Side-chain swaps in a nanobody directed at an ArsR family regulator

The target, an ArsR family transcriptional regulator from the Rhizobium/Agrobacterium group: MSLSHSRRNQFVRLSSELLDAMANAQRLAILSILIGEEISVGSLSKRIGLSQSALSQHLSRLRSAGLVVTRRDAQTIYYRCEDSGVKQLVATLSELFPSKTPPASFGV

The starting nanobody: QVQLVESGGGLAKPGGSLRLSCVATGTIGYLNIKGWYRQAPGKDRELVAEITVLGKTNYADSVKGRFTISRDDAKNAVYLQMSDLKSEDTAVYYCNILVEYLGLPPSVNYTYWGQGTRVTVSS

Predicted structure:
């Protein structure tokens, strides 16, 4: 296999793995939060509206795909996403499928 | 908590320029739209300009070609360069940040507002 074929096969495999890990409504929501902030499992569970056990299964899938990293502080585990591919894809998806709601009224 | 601090408002002559700045304190979600709205006395609040995380801009027709929005994510900031100012630009200008999260039910309160900075354009 030529160097060109080897690079093409790696691109397809890595891209497929990334997209597979992201192809889930809950994991997209999780990633959109974790890109912008580091957050504990407990706090993320409340934000997403999932039980901690269901959330942990999604986080395990993201971690095994290499998309999230962890930090332990005593008894608390924090998650963060630093993946530049996820950042770019999430931002692109938000522009392709805009869901913004205009402000309903002047806020203070 | 996130707080937005606006600056740069004040008095200007017609044809003049002002630069508004807004700096956010605290952590803001990655997918956000930063913008400027304005409200003149007796009028409804209107969008002036907004800019997405990828740099896509949207301007009110009344300010196109005269105002330029930009953002600096390293400083958590958004700016409005106002040129060729007119008396109808007189208003209180509000910084706004709308944060979006993919795959979540919409929430009507995923937005942050500054307290406003007054811009007065008069001879």
């Amino acid at each position: 296999m030529s160097l060109s074929h080897s690079r093409r096969n790696q691109f397809v495999r890595l891209s497929s793995e990334l997209l597979d890990a992201m192809a889930n409504a809950q994991r997209l929501a999780i990633l959109s939060i974790l890109i912008g902030e580091e957050i504990s499992v407990g706090s993320l569970s409340k934000r997403i509206g999932l039980s901690q056990s269901a959330l942990s299964q999604h986080l395990s899938r993201l971690r095994s795909a290499g998309l999230v990293v962890t930090r332990r502080d005593a008894q608390t585990i924090y998650y963060r996403c630093e993946d530049s591919g996820v950042k770019q894809l999430v931002a692109t998806l938000s522009e392709l499928f805009p869901s913004k709601t205009p402000p309903a009224s002047f806020g203070v | 908590q996130v707080q937005l601090v606006e600056s740069g408002g004040g008095l200007a002559k017609p044809g003049g320029s002002l630069r508004l700045s807004c700096v956010a304190t605290g952590t803001i979600g990655y997918l956000n739209i930063k913008g400027w709205y304005r409200q003149a006395p007796g009028k409804d609040r209107e969008l002036v300009a907004e800019i997405t995380v990828l740099g896509k801009t949207n301007y009110a027709d009344s300010v196109k070609g005269r105002f330029t929005i930009s953002r600096d994510d390293a400083k958590n900031a958004v700016y409005l360069q106002m040129s060729d100012l007119k008396s109808e630009d007189t208003a209180v200008y509000y910084c706004n940040i709308l944060v979006e999260y993919l795959g979540l039910p919409p929430s009507v309160n995923y937005t942050y507002w500054g307290q406003g900075t007054r811009v007065t354009v008069s001879s």

The site is largely helical, spanning target residues Ala25 to Glu37, Arg47 and Ile48, and the stretch from Lys87 into the tail. The binder meets it mainly through its three CDR loops and is numbered sequentially, without an antibody scheme. All structures and effects on binding are computed estimates, and none is measured. Swaps always refer to the binder, and each step builds on the running best, initially the starting design.

Step 1 puts leucine in place of Tyr30, threonine in place of Leu98 and leucine in place of Gly103. The predicted consequence is a large loss of binding, and the variant has no reliable placement on the target. Tyr30 normally rests against target Ile35 and Lys87, while Gly103 grazes Ala25 and Ala29. Lost ring contact or crowding at 103 could be responsible.

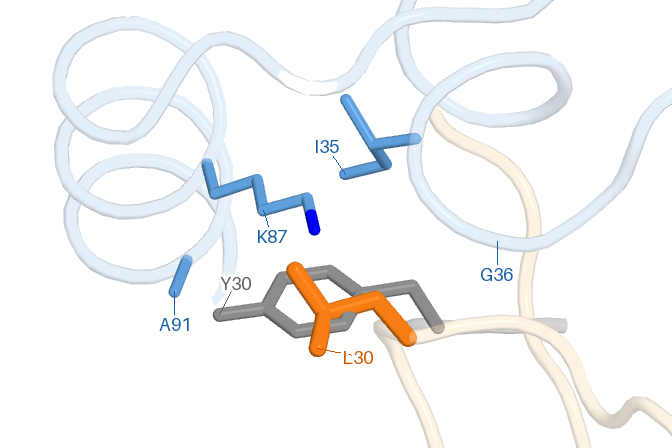
Leucine in place of Tyr30 near target Ile35 and Lys87, with the old side chain gray, the new one orange and target residues blue. The close-ups each come from a single predicted structure, whose polar contacts are dashed; only those that persist from model to model count as bonds in the text.

Step 2 uses valine in place of Thr27, proline in place of Tyr30, phenylalanine in place of Leu54 and aspartate in place of Gly103. We would expect binding far weaker than the running best's. No dependable complex emerges. Proline may distort CDR1, and the larger phenylalanine may not fit where Leu54 lies against target Ala91 and Glu95.

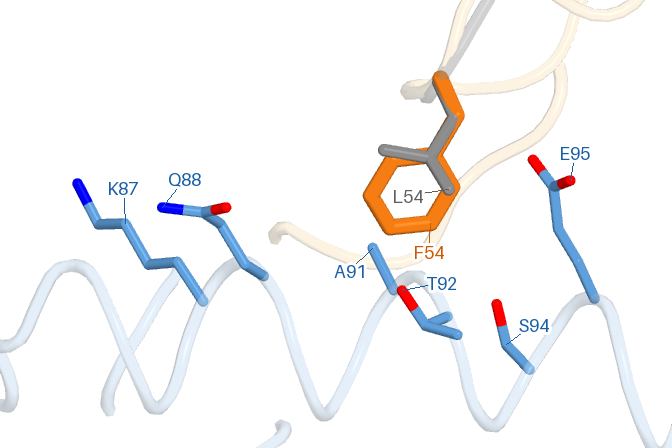
Phenylalanine in place of Leu54, overlaid on the earlier pose near target Ala91 and Glu95.

In step 3, valine in place of Leu54, aspartate in place of Leu98, phenylalanine in place of Tyr101 and arginine in place of Gly103 shift predicted binding sharply for the worse. The binder's position becomes uncertain. Phenylalanine lacks the hydroxyl with which Tyr101 can hydrogen-bond to target Arg47, and arginine adds bulk and charge beside small, nonpolar target residues.

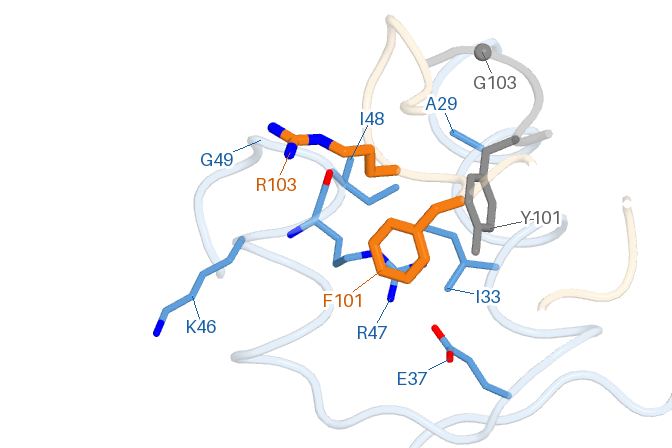
Phenylalanine in place of Tyr101 and arginine in place of Gly103, overlaid on the earlier pose near target Ala29, Ile33 and Arg47.

With threonine in place of Tyr30, serine in place of Val53 and valine in place of Leu102, the modelled affinity in step 4 falls steeply. No clear binding mode remains. Leu102 lies against target Ser32, Val90 and Ser94, and the shorter valine may leave that space underfilled.

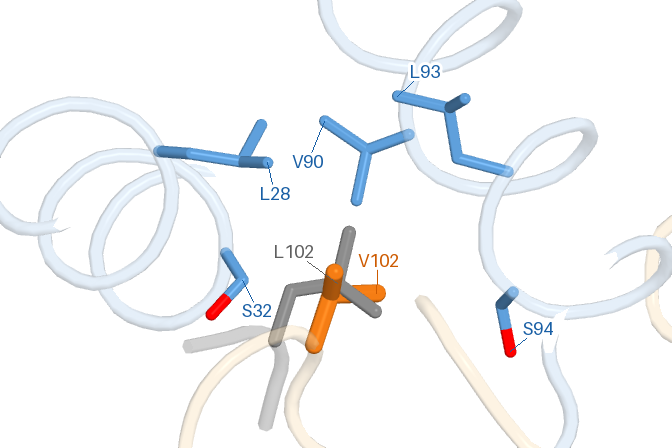
Valine in place of Leu102, near target Ser32, Val90 and Ser94.

Following tyrosine in place of Leu31 and proline in place of Gly103 in step 5, predicted binding is greatly reduced, without a trustworthy pose. Leu31 contacts target Val90, Ala91 and Ser94, so a ring must find room there. Proline restricts the backbone next to Leu102, whose own backbone hydrogen-bonds to target Ser32.

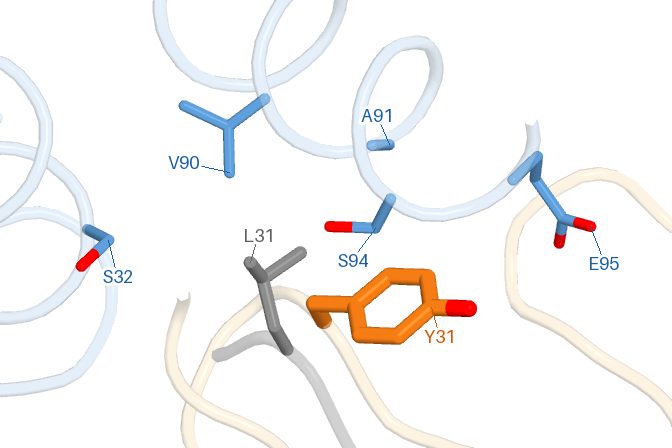
Tyrosine in place of Leu31, near target Val90, Ala91, Ser94 and Glu95.

The step 6 variant, with aspartate in place of Glu100, lysine in place of Leu102 and glycine in place of Leu104, has a much lower computed affinity than the running best. Its docking is unresolved. Lysine brings a charge to a partly nonpolar surface, and glycine removes the side chain that covers target Ala29 and Ile48, both plausible costs.

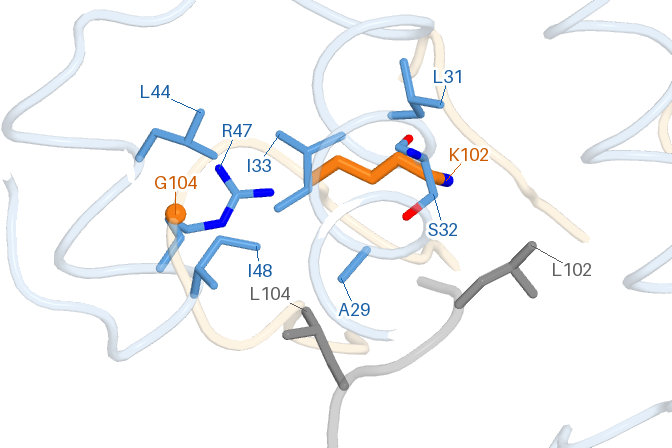
Lysine in place of Leu102 and glycine in place of Leu104, overlaid on the earlier pose near target Ala29, Ser32 and Ile48.

Step 7 pairs tyrosine in place of Leu31 with phenylalanine in place of Leu102. The predicted consequence is a gain in binding, and this becomes the running best. Tyr31 keeps contact with target Ala91 and Ser94, gives up Val90, and both touches and hydrogen-bonds to Glu95. Phe102 retains the backbone bond to target Ser32 and the Ser94 contact, and exchanges Val90 for Leu28, Leu93 and Phe97, a hydrophobic group well suited to an aromatic ring. Binder Tyr101 loses its bond to Arg47. Since Tyr31 also appears in step 5, that loss probably reflects the proline, or a need for Phe102 alongside the tyrosine.

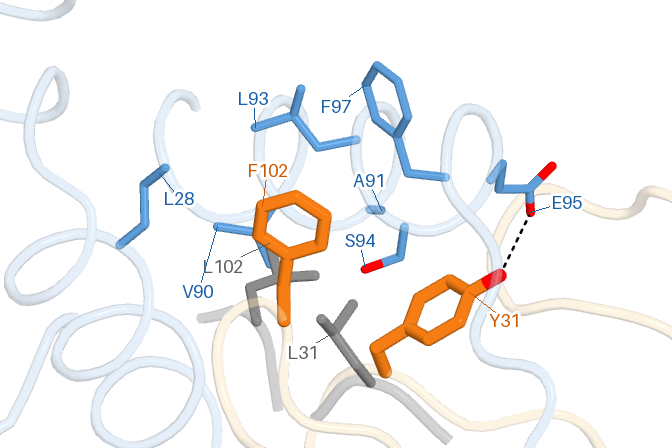
Phenylalanine in place of Leu102 and tyrosine in place of Leu31, near target Leu28, Leu93, Glu95 and Phe97.

Step 8 introduces isoleucine in place of Tyr31, valine in place of Thr52 and tryptophan in place of Tyr110. Binding is expected to be far weaker than the running best's, and the complex is poorly defined. Tyr31 and Thr52 both hydrogen-bond to target Glu95, and neither replacement side chain can do so, which may leave that carboxylate short of partners.

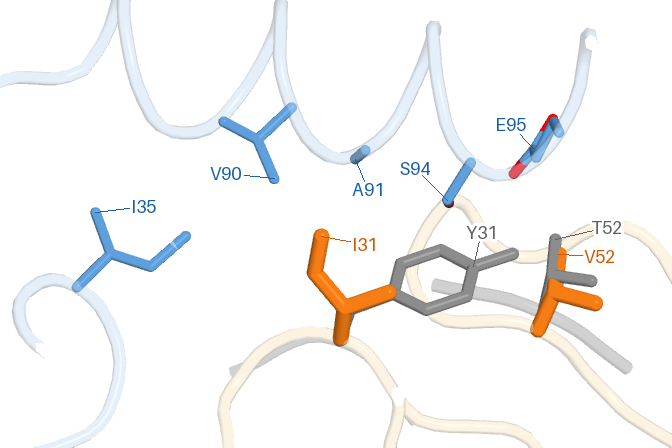
Isoleucine in place of Tyr31 and valine in place of Thr52, near target Ala91, Ser94 and Glu95.

In step 9, leucine in place of Tyr30 and leucine in place of Gly103 move predicted binding in a strongly unfavorable direction. The binder again finds no settled position. This repeats step 1 on the newer design with Leu98 intact, so the pair is harmful in the model without help from threonine at 98. The two leucines' separate effects remain unknown.

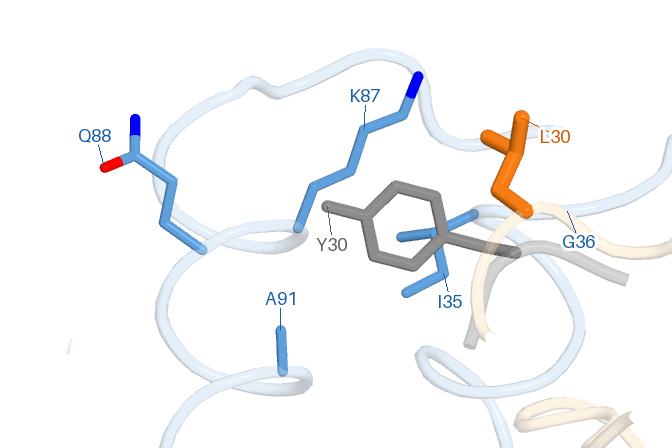
Leucine in place of Tyr30, overlaid on the earlier pose near target Ile35, Gly36 and Lys87.

Step 10 combines asparagine in place of Tyr30, arginine in place of Glu100, alanine in place of Gly103 and lysine in place of Tyr110. The modelled affinity rises, and all four carry into the new running best. Asn30 leaves target Ile35 and Lys87 to hydrogen-bond with the backbone of Ser32 and Ile33 and lie against Gly36 and Glu37. A ring at 30 is therefore dispensable here, perhaps because the amide offers bonds that leucine, proline and threonine cannot match.

Arg100 bonds to the backbone of target Ser94 and rests on Ser99, which glutamate only brushed. Ala103 makes firmer contact with Ala29, suggesting room for a methyl group. Lys110 forms a salt bridge with Glu37, though it sits near the like charge of Arg47. Binder Leu54 also gains a backbone bond to Glu95, and Tyr101 bonds to Glu37 and Arg47. No single swap can be credited.

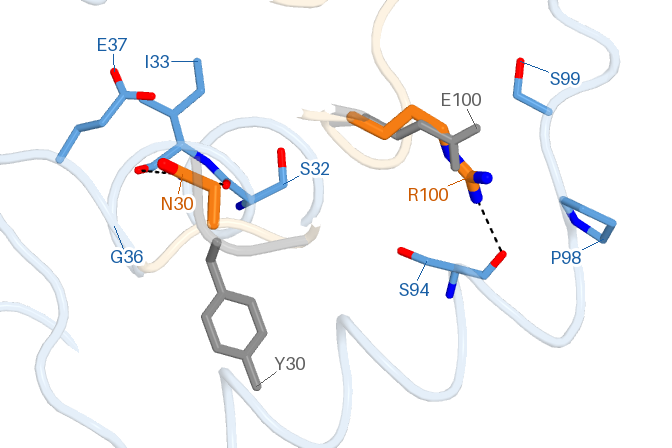
Asparagine in place of Tyr30 and arginine in place of Glu100, near target Ser32, Ile33, Ser94 and Ser99.

Following histidine in place of Leu54 and isoleucine in place of Tyr101 in step 11, computed binding is much reduced, with no credible pose. Isoleucine cannot reproduce Tyr101's hydrogen bonds to target Glu37 and Arg47, and histidine's polar ring may sit poorly on Ala91.

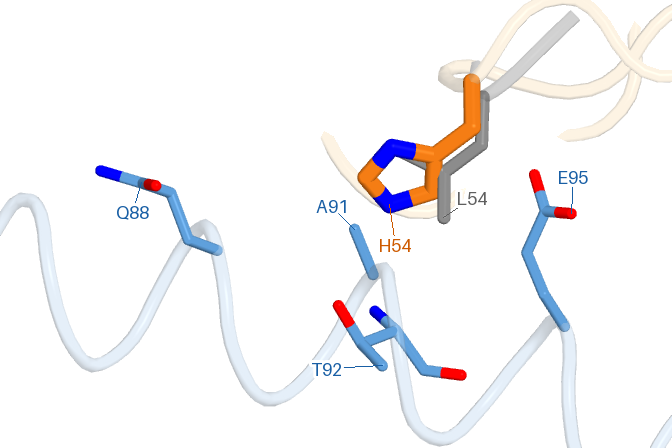
Histidine in place of Leu54, near target Ala91, Thr92 and Glu95.

Step 12, with isoleucine in place of Arg100 and tryptophan in place of Leu104, gives a far lower predicted affinity than the running best. The model cannot place this variant reliably. Isoleucine forfeits arginine's bond to the target Ser94 backbone, and tryptophan may be too large for leucine's space among Ala29, Ile33 and Ile48.

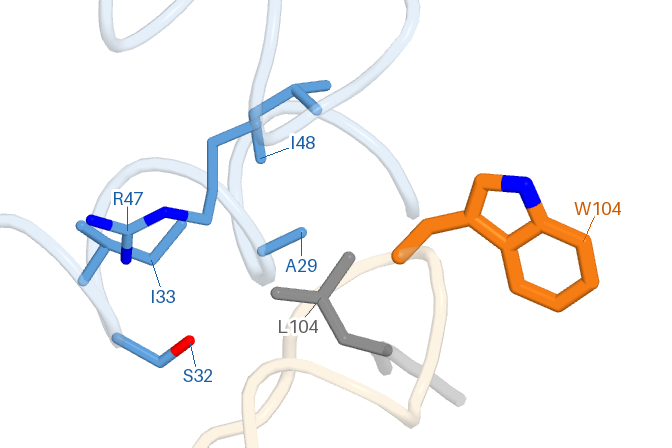
Tryptophan in place of Leu104, near target Ala29, Ile33 and Ile48.

Step 13 puts phenylalanine in place of Gly29, valine in place of Tyr31 and phenylalanine in place of Leu54. The computed result is a large loss of binding, and the arrangement is uncertain. Valine drops Tyr31's bond to target Glu95, while the new rings could crowd Ile35 and Gly36 on one side and Ala91 on the other.

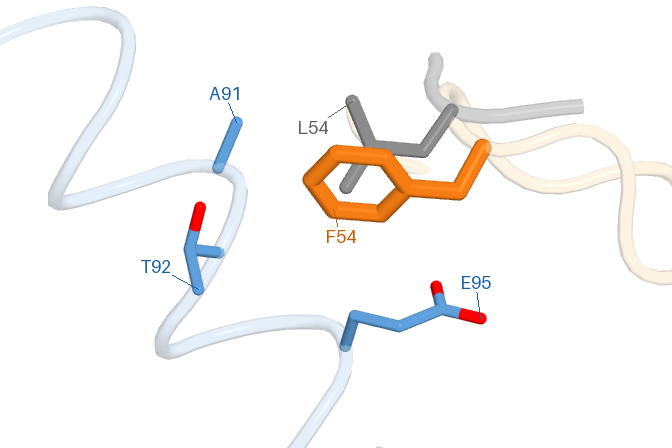
Phenylalanine in place of Leu54, near target Ala91, Thr92 and Glu95.

For step 14, with methionine in place of Val53, arginine in place of Lys56 and tyrosine in place of Leu98, we would expect stronger binding than the running best's. The variant takes over that role. Arg56 forms a salt bridge with target Glu95, which lysine only grazed, and its broad guanidinium group suits a carboxylate. Tyr98 reaches target Pro103, a good partner for an aromatic face, whereas leucine had no consistent contact. Met53 remains marginal. These additions appear to outweigh the loss of the Asn30 contact with Glu37 and the Tyr101 bond to Arg47.

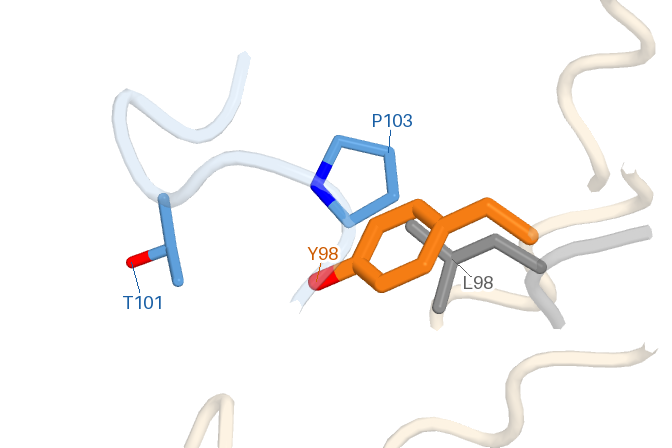
Tyrosine in place of Leu98, near target Thr101 and Pro103.

In step 15, aspartate in place of Gly29, arginine in place of Tyr31 and asparagine in place of Leu54 shift modelled binding heavily for the worse, leaving no well-defined complex. Arginine could in principle pair with target Glu95, so charge alone does not explain this. Losing the ring and the leucine against Ala91 may matter more.

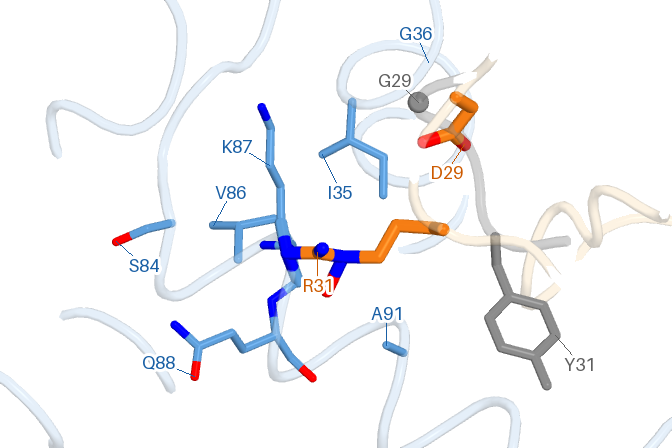
Arginine in place of Tyr31 and aspartate in place of Gly29, near target Ile35, Lys87 and Ala91.

With asparagine in place of Tyr31 and phenylalanine in place of Tyr101 in step 16, predicted affinity falls sharply. Here a pose survives. Asn31 touches target Val90 and bonds to Ser94 but loses Ala91 and Glu95, while Phe101 keeps Ile33 but loses the bond to Glu37. Binder Asn30 gives up Gly36 and its bonds to the target backbone for Ile35 and Lys87, and Met53 also meets Lys87. The two tyrosines may thus help hold neighboring contacts in position.

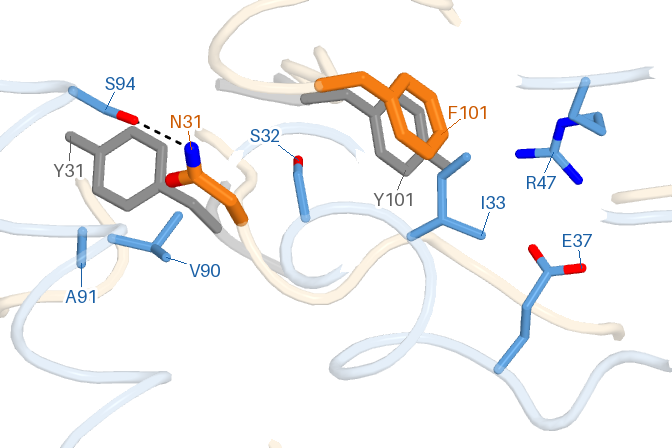
Asparagine in place of Tyr31 and phenylalanine in place of Tyr101, near target Ile33, Glu37, Val90 and Ser94.

Following methionine in place of Leu54, valine in place of Arg100, tyrosine in place of Leu104 and lysine in place of Thr111 in step 17, expected binding is greatly reduced, and no placement is dependable. Valine cannot supply Arg100's bonds to the backbone of target Ser94 and now Phe97, and tyrosine may overfill the space at 104.

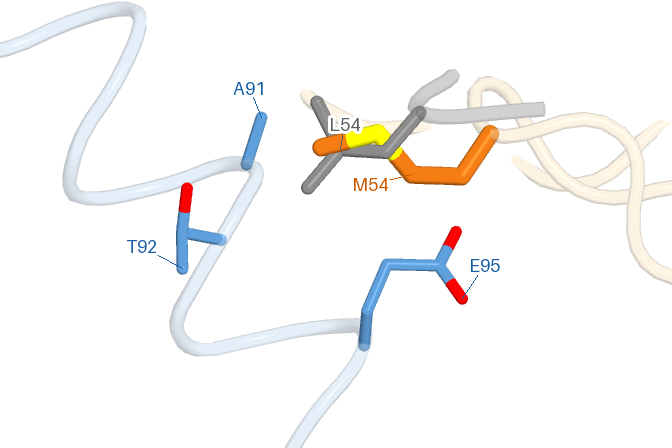
Methionine in place of Leu54, near target Ala91, Thr92 and Glu95.

The overall best is the step 14 design, which accumulates the swaps of steps 7, 10 and 14. It has a confidently modelled interface and is predicted to bind far better than the start.

Its sequence: QVQLVESGGGLAKPGGSLRLSCVATGTIGNYNIKGWYRQAPGKDRELVAEITMLGRTNYADSVKGRFTISRDDAKNAVYLQMSDLKSEDTAVYYCNIYVRYFALPPSVNKTYWGQGTRVTVSS

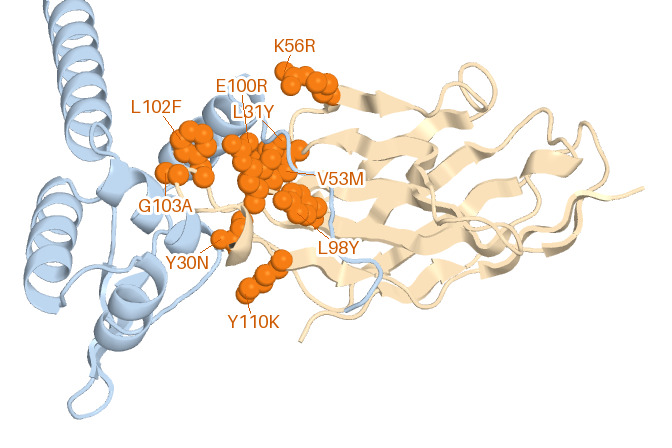
The final complex, with the target pale blue, the binder pale orange and side chains that differ from the start as orange spheres.

The predictions favor a hydrophobic CDR3 tip: phenylalanine at binder position 102 against target Leu28, Leu93 and Phe97, a small residue at 103 against Ala29, and leucine at 104 against Ala29, Ile33 and Ile48. They also favor surrounding target Glu95 with Tyr31, Thr52, Leu54 and Arg56, which supply hydrogen bonds, packing and a salt bridge. Asn30 and Arg100 bond to the target backbone, Tyr101 spans Ile33 and Glu37, and Tyr98 and framework Arg45 meet the tail at Pro103 and Phe106. Support for Met53 and Lys110 is weaker, since the former makes little contact and the latter ends near Arg47 without its salt bridge.

The predictions disfavor variants with proline or anything larger than alanine at 103, valine or lysine at 102, glycine or a large ring at 104, or a branched nonpolar residue at 100. Variants that replace Leu54, Tyr101 or the acquired Tyr31 also fare poorly. Every step changes several residues, so these preferences are inferences from combinations.